Changing a minibinder against UPF0311 protein FNB15_08555

The target was the bacterial UPF0311 protein FNB15_08555.

Target sequence: MLTPVFELAVEVGVPQSVGRDAAGERRCVPITGGAVTGKLSGVVLAGGADWQVLRPDGLADLDARYMLKLDADSPGGAAQVEVWSRGLRIGPAEVMAKLARGERVDPSSYYMRTAMRFETAAPDLQWLVQRLHVGFGERTPDQVRLKVYSVD

Starting binder sequence: SSEELIRRLEALLQRPGVSPTMRILIPNLIQFLRDARGSPDEPEIQEIVQLLIAFLEDMLERAESH

Predicted complex (target, then binder):
């Protein structure tokens, strides 16, 4: 059973690339802020990043690490939560080219999923720590948006 | 197939780096697959489980590289 928990709107900056070779393009996409809404509420802290490999076959291999700061009135209070997110984005070459140019596309036209794990010392958030999660993603020019579900 | 994915998950439990947390997570993921058998959602759930298996493998590799 996939249970909805919260949504992330992760603000991202300009990708910083090491260039493209036969193995693909390695790049770092800085995380600059964002919002947490749903069963948890708060902000995404700046300072994280998504370390990506854009493979020659068109698959983007995603590896993000960042922090959330929850609102005082959220479950968990003003706790901080570490996020580790590993996933992929793939779709038709024309759609992926539109995303690369910074165009907004319908998220149903491609596949973006992340496995997610959360860590925090907050005692009332241990249910979050002790479950795997899946993010259903959308890439827009300045955000990665994730609908986060727990695997129950 | 779901049977193949379950066998991969069971094999992960035998790895020497398996933590108490993984001993909770892996059986839950096996049950997630079993609950999806025969449903119209089974192919998508198999894709989700493949993603989660790769994540679990990464966790184990980090633990084993100490």
């Amino acid at each position: 059973m996939l249970t909805p928990v919260f949504e992330l709107a992760v603000e991202v900056g300009v990708p910083q690339s090491v260039g493209r070779d036969a193995a693909g393009e390695r790049r770092c996409v800085p995380i600059t802020g964002g919002a947490v809404t749903g069963k948890l509420s708060g902000v995404v802290l700046a300072g994280g990043a998504d370390w990506q490999v854009l493979r020659p076959d068109g698959l983007a291999d995603l590896d993000a690490r960042y922090m959330l700061k929850l609102d005082a009135d959220s479950p968990g209070g003003a706790a901080q939560v570490e996020v580790w997110s590993r996933g992929l984005r793939i779709g038709p070459a024309e759609v992926m080219a539109k995303l690369a140019r910074g165009e907004r596309v319908d998220p149903s036209s491609y596949y973006m999923r992340t496995a997610m794990r959360f860590e925090t010392a907050a005692p009332d958030l241990q249910w979050l720590v002790q479950r795997l999660h899946v993010g259903f993603g959308e890439r827009t020019p300045d955000q990665v948006r994730l609908k986060v579900y727990s695997v129950d | 197939s779901s049977e193949e994915l379950i066998r991969r998950l069971e094999a992960l439990l035998q790895r020497p780096g398996v933590s108490p947390t993984m001993r909770i997570l892996i059986p839950n993921l096996i049950q997630f697959l079993r609950d999806a058998r025969g449903s119209p959602d089974e192919p998508e759930i198999q894709e989700i489980v493949q993603l989660l298996i790769a994540f679990l493998e990464d966790m184990l590799e980090r633990a084993e590289s100490h």

Binding was never measured, and every structure and outcome described here is a computed prediction.

The first mutant carried L25Q, after which the binder was predicted to hold the target more tightly than the starting sequence did. Leu25, in the binder's second helix, had rested against target Gln130, Arg131 and Leu132. Glutamine kept only the Leu132 contact, while binder Thr21 picked up target Gln130. A polar side chain may suit this partly polar patch better. The mutant became the parent sequence, the best design so far and the basis for further changes until another bettered it.

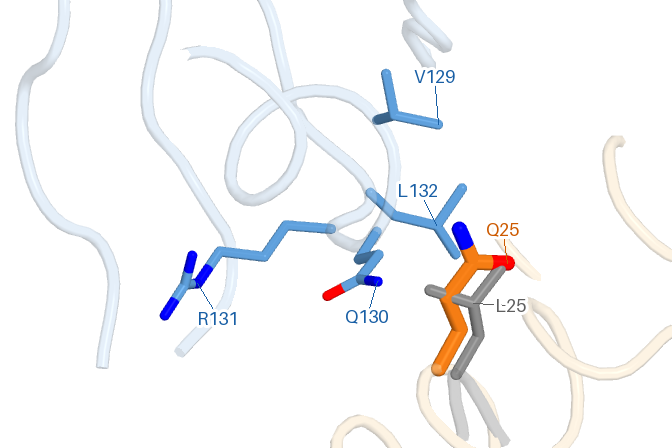
L25Q beside target Val129 to Leu132, with the old side chain gray, the new one orange and the target's residues blue. Throughout, dashed lines are the polar contacts of just the one model drawn; the text goes by what most predictions agree on, which may be fewer bonds.

The next mutant combined T21N and F55Y, which were strongly detrimental to predicted binding. In the parent sequence, Thr21 touched target Gln130, and Phe55 in the third helix lay across target Trp84, Arg86, Ala115, Met116, Arg117 and Leu132. The mutant could not be placed reliably on the target. Tyrosine's hydroxyl may be hard to accommodate in such enclosed surroundings, although T21N could also have contributed.

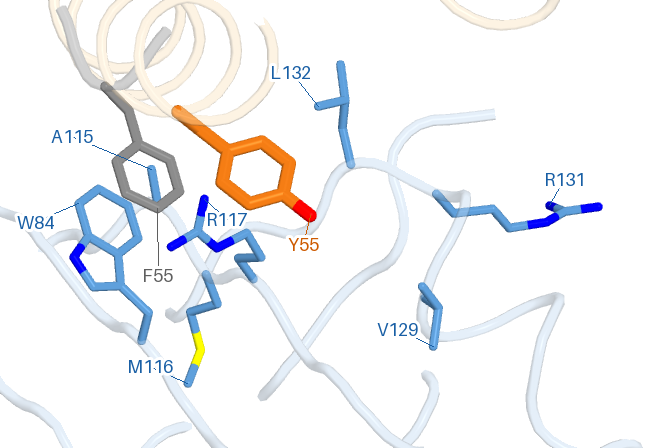
F55Y with target residues including Trp84, Ala115, Met116 and Arg117.

With E47W, L51H and R62H, all in the third helix, binding was expected to fall far below that of the parent sequence. Binder Glu47 had grazed target Tyr111, Leu51 had nestled against the target's Arg113, Thr114 and Ala115, and Arg62 had leaned on target Trp84. No dependable complex emerged. Putting a polar histidine in place of a well-packed leucine was a plausible cause, but that change was not tested alone.

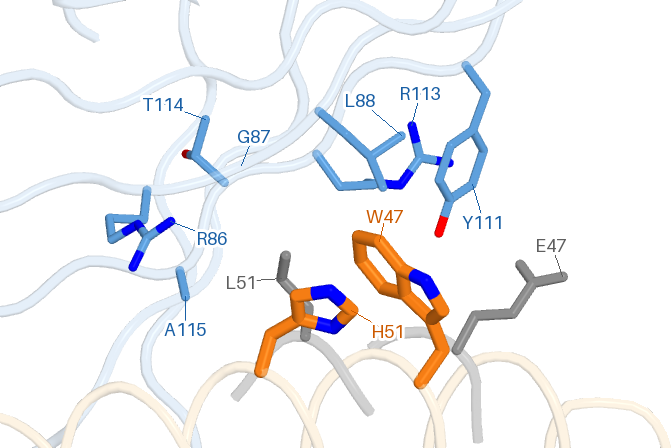
L51H and E47W near target Tyr111, Arg113, Thr114 and Ala115.

After F32W, L56I and D58Q, the modelled binder held on about as tightly as the parent sequence, which was retained. Tryptophan at second-helix position 32 still met target Met1 and Leu2 but lost Val151, and Ile56 preserved the contact with target Leu132. Gln58 gave up the salt bridge to target Arg86, while binder Arg62 no longer sat near that same positive residue. Lost attraction and relieved repulsion may have offset each other.

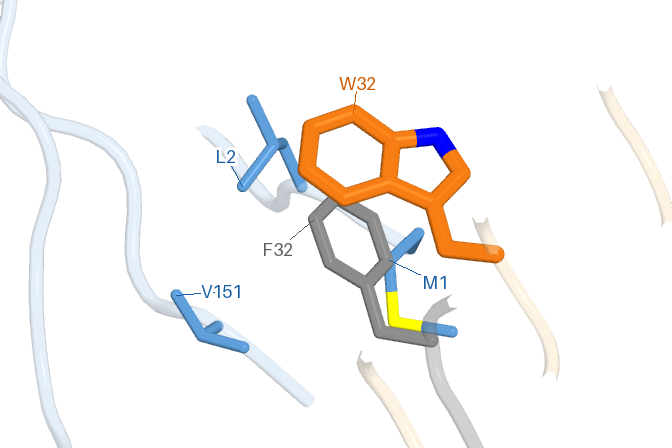
F32W beside target Met1, Leu2 and Val151.

For predicted binding, the pair D41E and D58E was beneficial. Both lie in the third helix, where position 41 had no lasting target contact in either form. The longer Glu58 kept the salt bridge to target Arg86 and lay against Trp84, despite approaching the target's negative Asp63. Binder Arg62 also ceased to crowd target Arg86. These contacts suggested position 58 as the source of the gain without proving it, and both changes were carried forward.

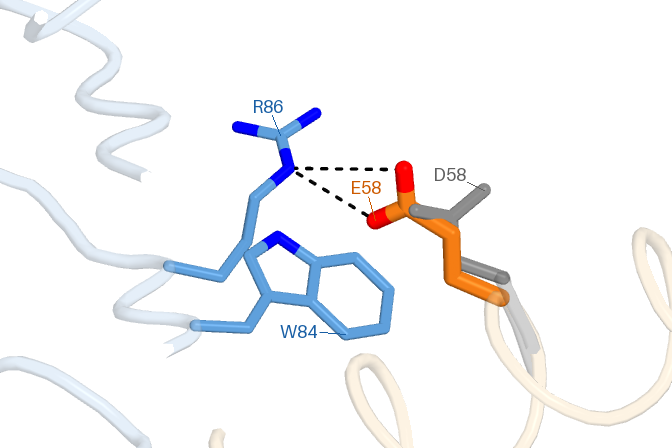
D58E beside target Trp84 and Arg86.

Once E44F and E58Q were introduced, binding was expected to decrease sharply. Glu44, in the third helix, had only brushed target Arg113 and Phe136, whereas phenylalanine settled against Leu2 and Phe136. Gln58 exchanged the salt bridge to target Arg86 for a hydrogen bond and lost Trp84, and binder Glu47 gained a hydrogen bond to target Tyr111. The losses at position 58 may have mattered, but the contacts did not readily explain so large a drop.

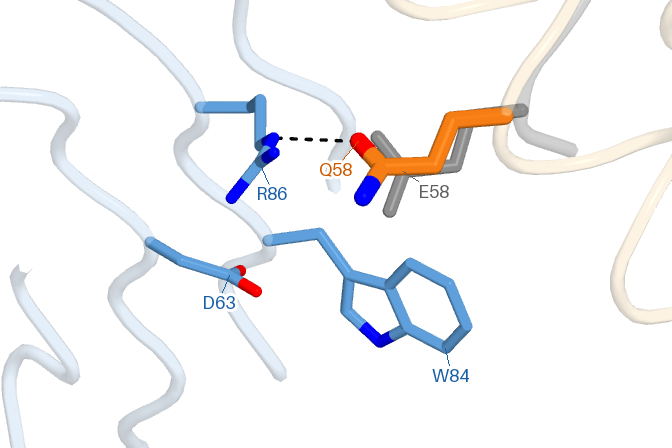
E58Q with target Asp63, Trp84 and Arg86.

After Q25D and E58D, the binder was predicted to hold on more loosely than the parent sequence. In the model of that parent, Gln25 hydrogen-bonded to the backbone of target Val129 and lay along Gln130, Arg131 and Leu132. Aspartate, which is shorter and lacks the amide's hydrogen-bond donor, kept only Leu132. Asp58 retained its salt bridge, but binder Arg62 again approached target Arg86, and binder Leu29 lost target Val151. Either shortening could have been responsible.

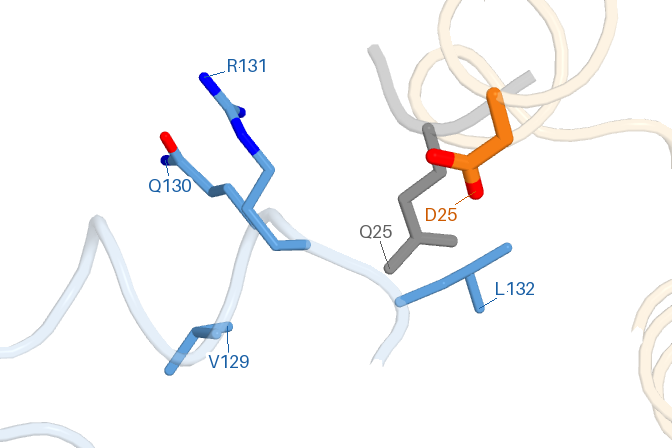
Q25D beside target Val129, Gln130, Arg131 and Leu132.

Together, E44S, E47D and L51I were highly detrimental to computed binding, and the mutant had no trustworthy placement. The two binder glutamates had made only glancing contacts, so suspicion fell on Leu51 and its seat on the target strand from Arg113 to Ala115. Isoleucine is similarly hydrophobic but branches closer to the backbone, which may have spoiled the fit.

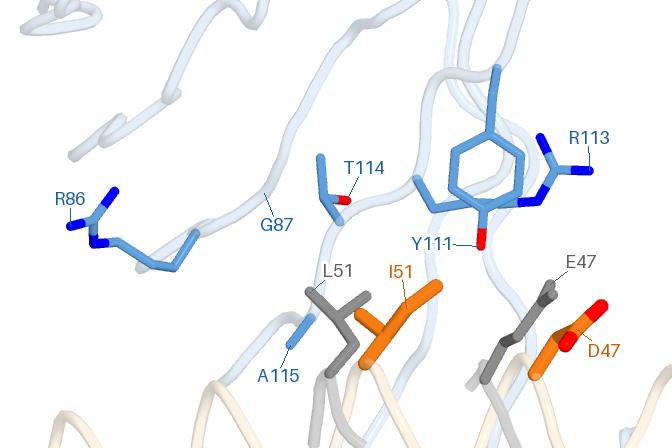
L51I and E47D near target Tyr111, Arg113, Thr114 and Ala115.

With N28R and V49A, binding was expected to increase, and this mutant became the parent sequence. Asn28 in the second helix had no stable partner, but arginine reached target Arg131. Although both are positive, arginines can lie against each other through their flat ends and long stems. Position 49 stayed out of contact, while binder Leu29, Leu52 and Phe55 lost target Val151, Val134 and Leu132, respectively. The contacts offered no clear account of the gain.

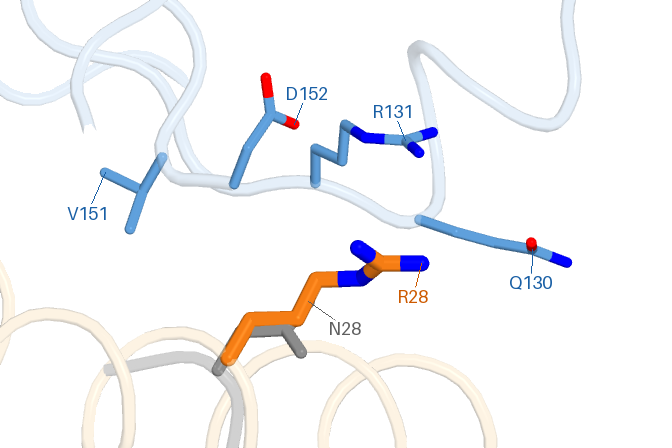
N28R with target Gln130, Arg131, Val151 and Asp152.

After R8Q, D35N and I45A, one in each helix, the predicted hold was tighter, and all three were kept. None of these positions consistently touched the target before or after. Elsewhere, binder Glu47 settled onto target Tyr111 and binder Ile48 onto target Leu2, while Glu44 lost its salt bridge to target Arg113. The effect was presumably indirect, perhaps a small shift in how the helices sat.

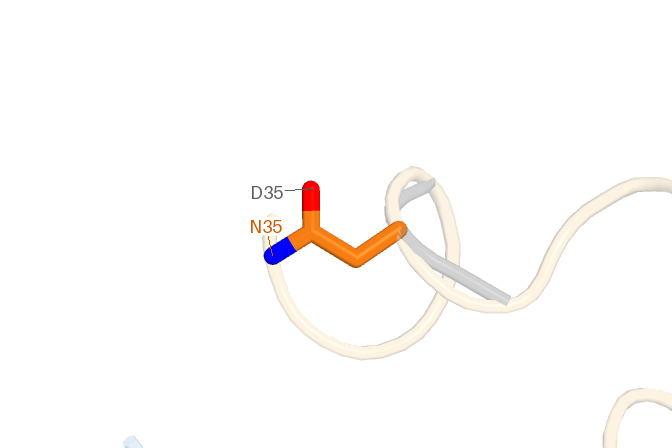
D35N, with no target residue close enough to be drawn.

As far as predicted binding went, R28Y, E58W and M59I were jointly neutral and were not adopted. Tyr28 hydrogen-bonded to target Arg131 and touched Asp152, removing a pairing of like charges. Trp58 lay against target Trp84 and Arg86 with no salt bridge, while binder Ile59 and Arg62 both lost contact with Trp84. Gains may have balanced losses, and the salt bridge appeared dispensable in this combination.

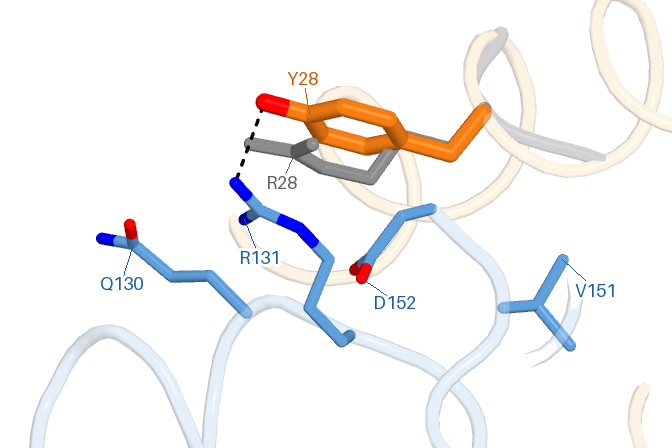
R28Y with target Gln130, Arg131, Val151 and Asp152.

With S39T and A45Q, binding was expected to stay level, so the parent sequence stood. Neither loop position 39 nor third-helix position 45 engaged the target in either form, which probably explains the tolerance.

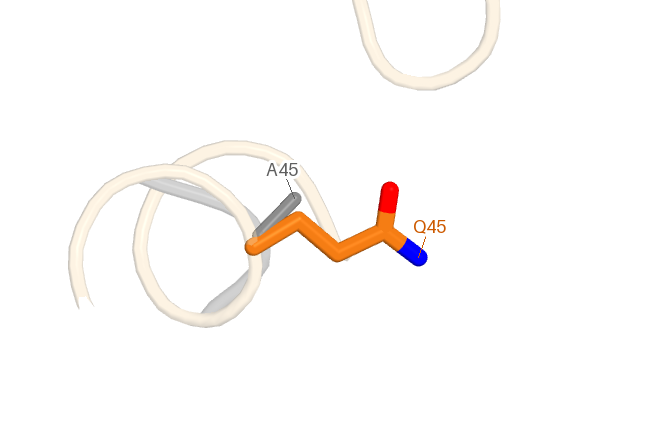
A45Q, with no target residue near enough to appear.

After Q25A and F32S, the binder was predicted to hold on far more loosely. Ala25 lost the hydrogen bond to the backbone of target Val129 and kept only Leu132. Ser32 still touched target Met1 and found a hydrogen bond to the backbone of Asp152, but gave up Leu2 and Val151. New contacts from binder Leu29 to target Val151, and from binder Ala45 and Ile48 to target Met1, apparently could not make up for trimming both side chains.

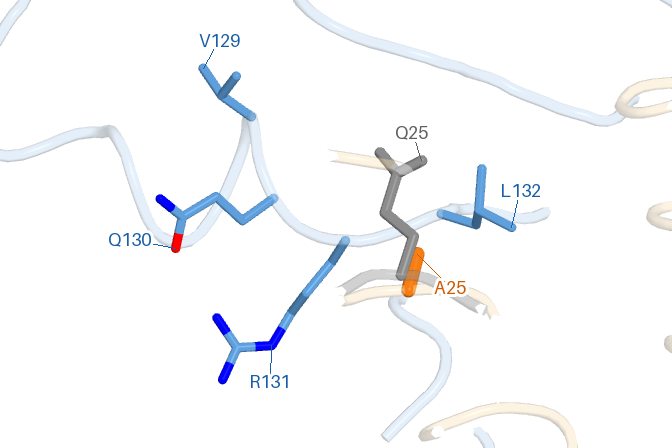
Q25A beside target Val129, Gln130, Arg131 and Leu132.

The second-helix changes T21Y, I24Q and L29Y were severely detrimental to modelled binding. Binder Thr21 had rested on target Val129, Ile24 on target Gln130, and Leu29 had skimmed the target's Leu132 and Val151. Two bulky rings may have crowded this face, but without a reliable complex the cause remained uncertain.

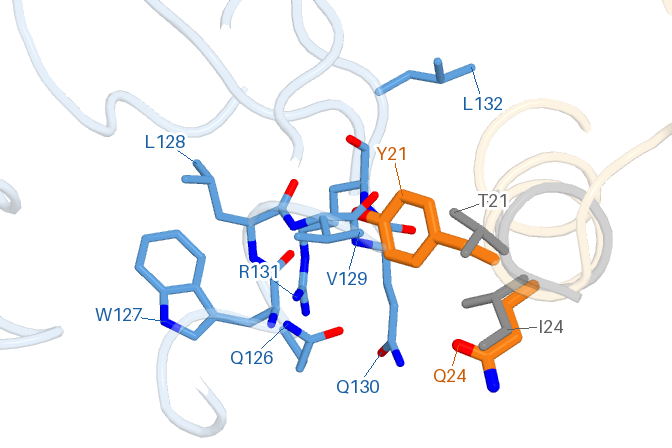
T21Y and I24Q near target Gln126 to Leu132, with the mutant laid onto the pose of the parent sequence.

Once F32L and L51W were made, binding was expected to decrease greatly. Leu32 reached only target Met1, losing Leu2 and Val151. Trp51 kept target Arg113 and Thr114 but traded Ala115 for Val134, while binder Glu47 and Glu58 came away from target Tyr111 and Trp84, respectively. The large ring may have displaced the third helix, though its effect could not be separated from the loss at position 32.

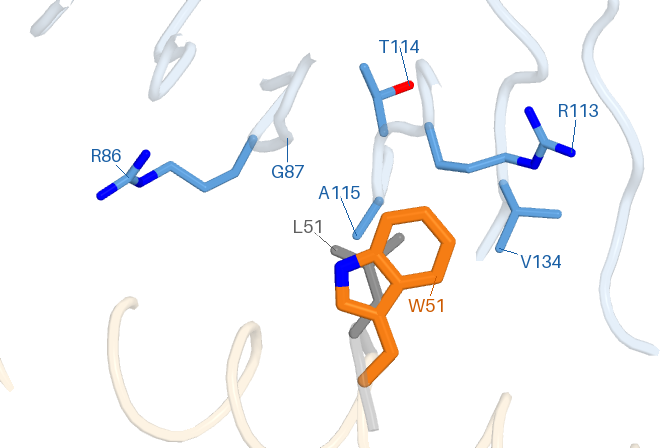
L51W with target residues including Arg113, Thr114, Ala115 and Val134.

After I48V alone, the predicted hold was about as tight as that of the parent sequence, which stayed in place. Valine still touched target Leu2, suggesting that isoleucine's extra carbon contributed little at this third-helix position.

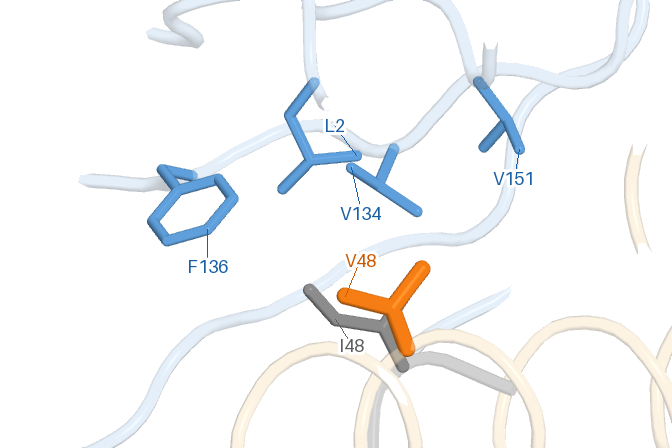
I48V with target Leu2, Val134, Phe136 and Val151.

The combination of N35D, A45I and E58D, each restoring a starting residue, was detrimental to predicted binding. Asp58 kept target Trp84 and the salt bridge to Arg86, and positions 35 and 45 remained out of contact. However, binder Glu47 lost target Tyr111 and binder Ile48 lost target Leu2. Those contacts had appeared when Asn35 and Ala45 arrived, which supported an indirect role for one or both, though the shorter acid may also have counted.

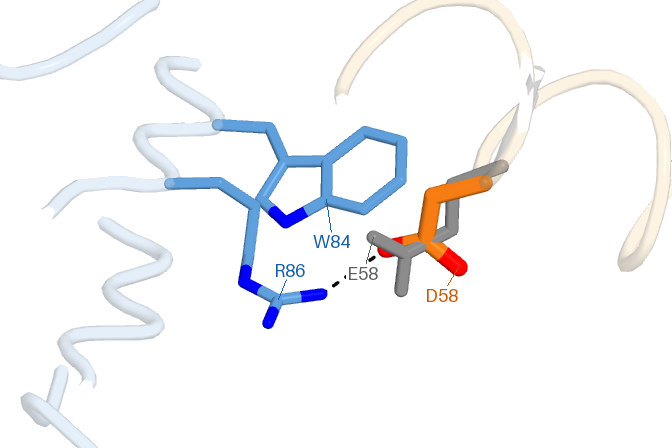
E58D beside target Trp84 and Arg86.

With E47Y, L52P and F55Y, binding was expected to fall steeply, and no credible placement was found. Binder Glu47 had lain against target Tyr111, and Leu52 against the target's Ala115 and Leu132. Proline lacks the backbone hydrogen that a helix relies on and may have distorted the third helix. F55Y again accompanied a large loss, but again not on its own.

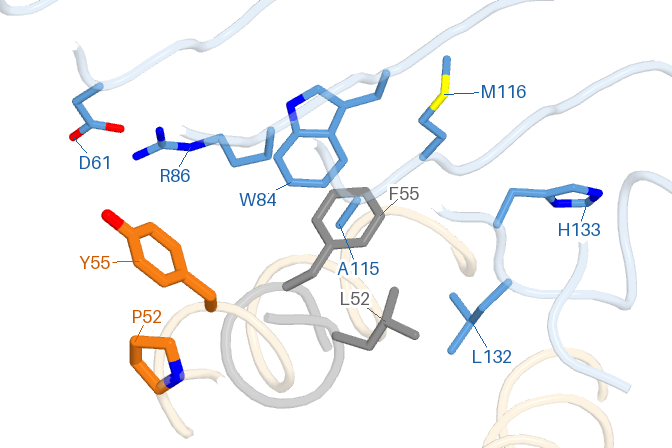
F55Y and L52P near target Trp84, Arg86, Ala115 and Leu132, with the mutant laid onto the pose of the parent sequence.

The best design overall carried R8Q, L25Q, N28R, D35N, D41E, I45A, V49A and D58E. It was predicted to bind far better than the starting sequence, with a confidently modelled interface.

Final binder sequence: SSEELIRQLEALLQRPGVSPTMRIQIPRLIQFLRNARGSPEEPEAQEIAQLLIAFLEEMLERAESH

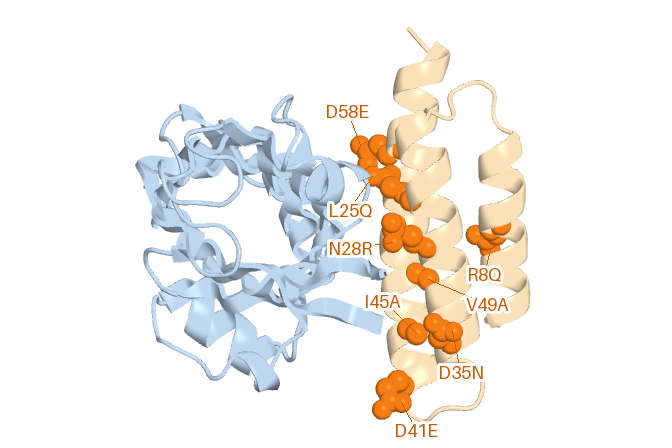
The whole final complex, with the target pale blue, the binder pale orange and the side chains that differ from the start as orange spheres.

The predictions favor a binder that lays a hydrophobic third helix across the target's strands. Its Leu51 sits on target Arg113 to Ala115, its Phe55 spans target Trp84, Arg86 and Ala115 to Arg117, and its Leu52 and Leu56 cover target Leu132. On the second helix, they favor glutamine at 25, within reach of the backbone of target Val129, and an aromatic ring at 32 against target Met1 and Leu2. Arginine or tyrosine at 28 can meet target Arg131. At 58, beside target Trp84 and Arg86, designs with glutamate fared better than those with aspartate, although tryptophan was tolerated in one combination.

The predictions argue against replacing binder Leu51 or Phe55, shortening residues 25 and 32, adding bulky rings at 21 and 29, or putting proline in the third helix. Each of these warnings rests on mutants with several changes, so the individual causes are inferred. Positions away from the interface also deserve attention, since changing only such residues improved predicted binding in one mutant.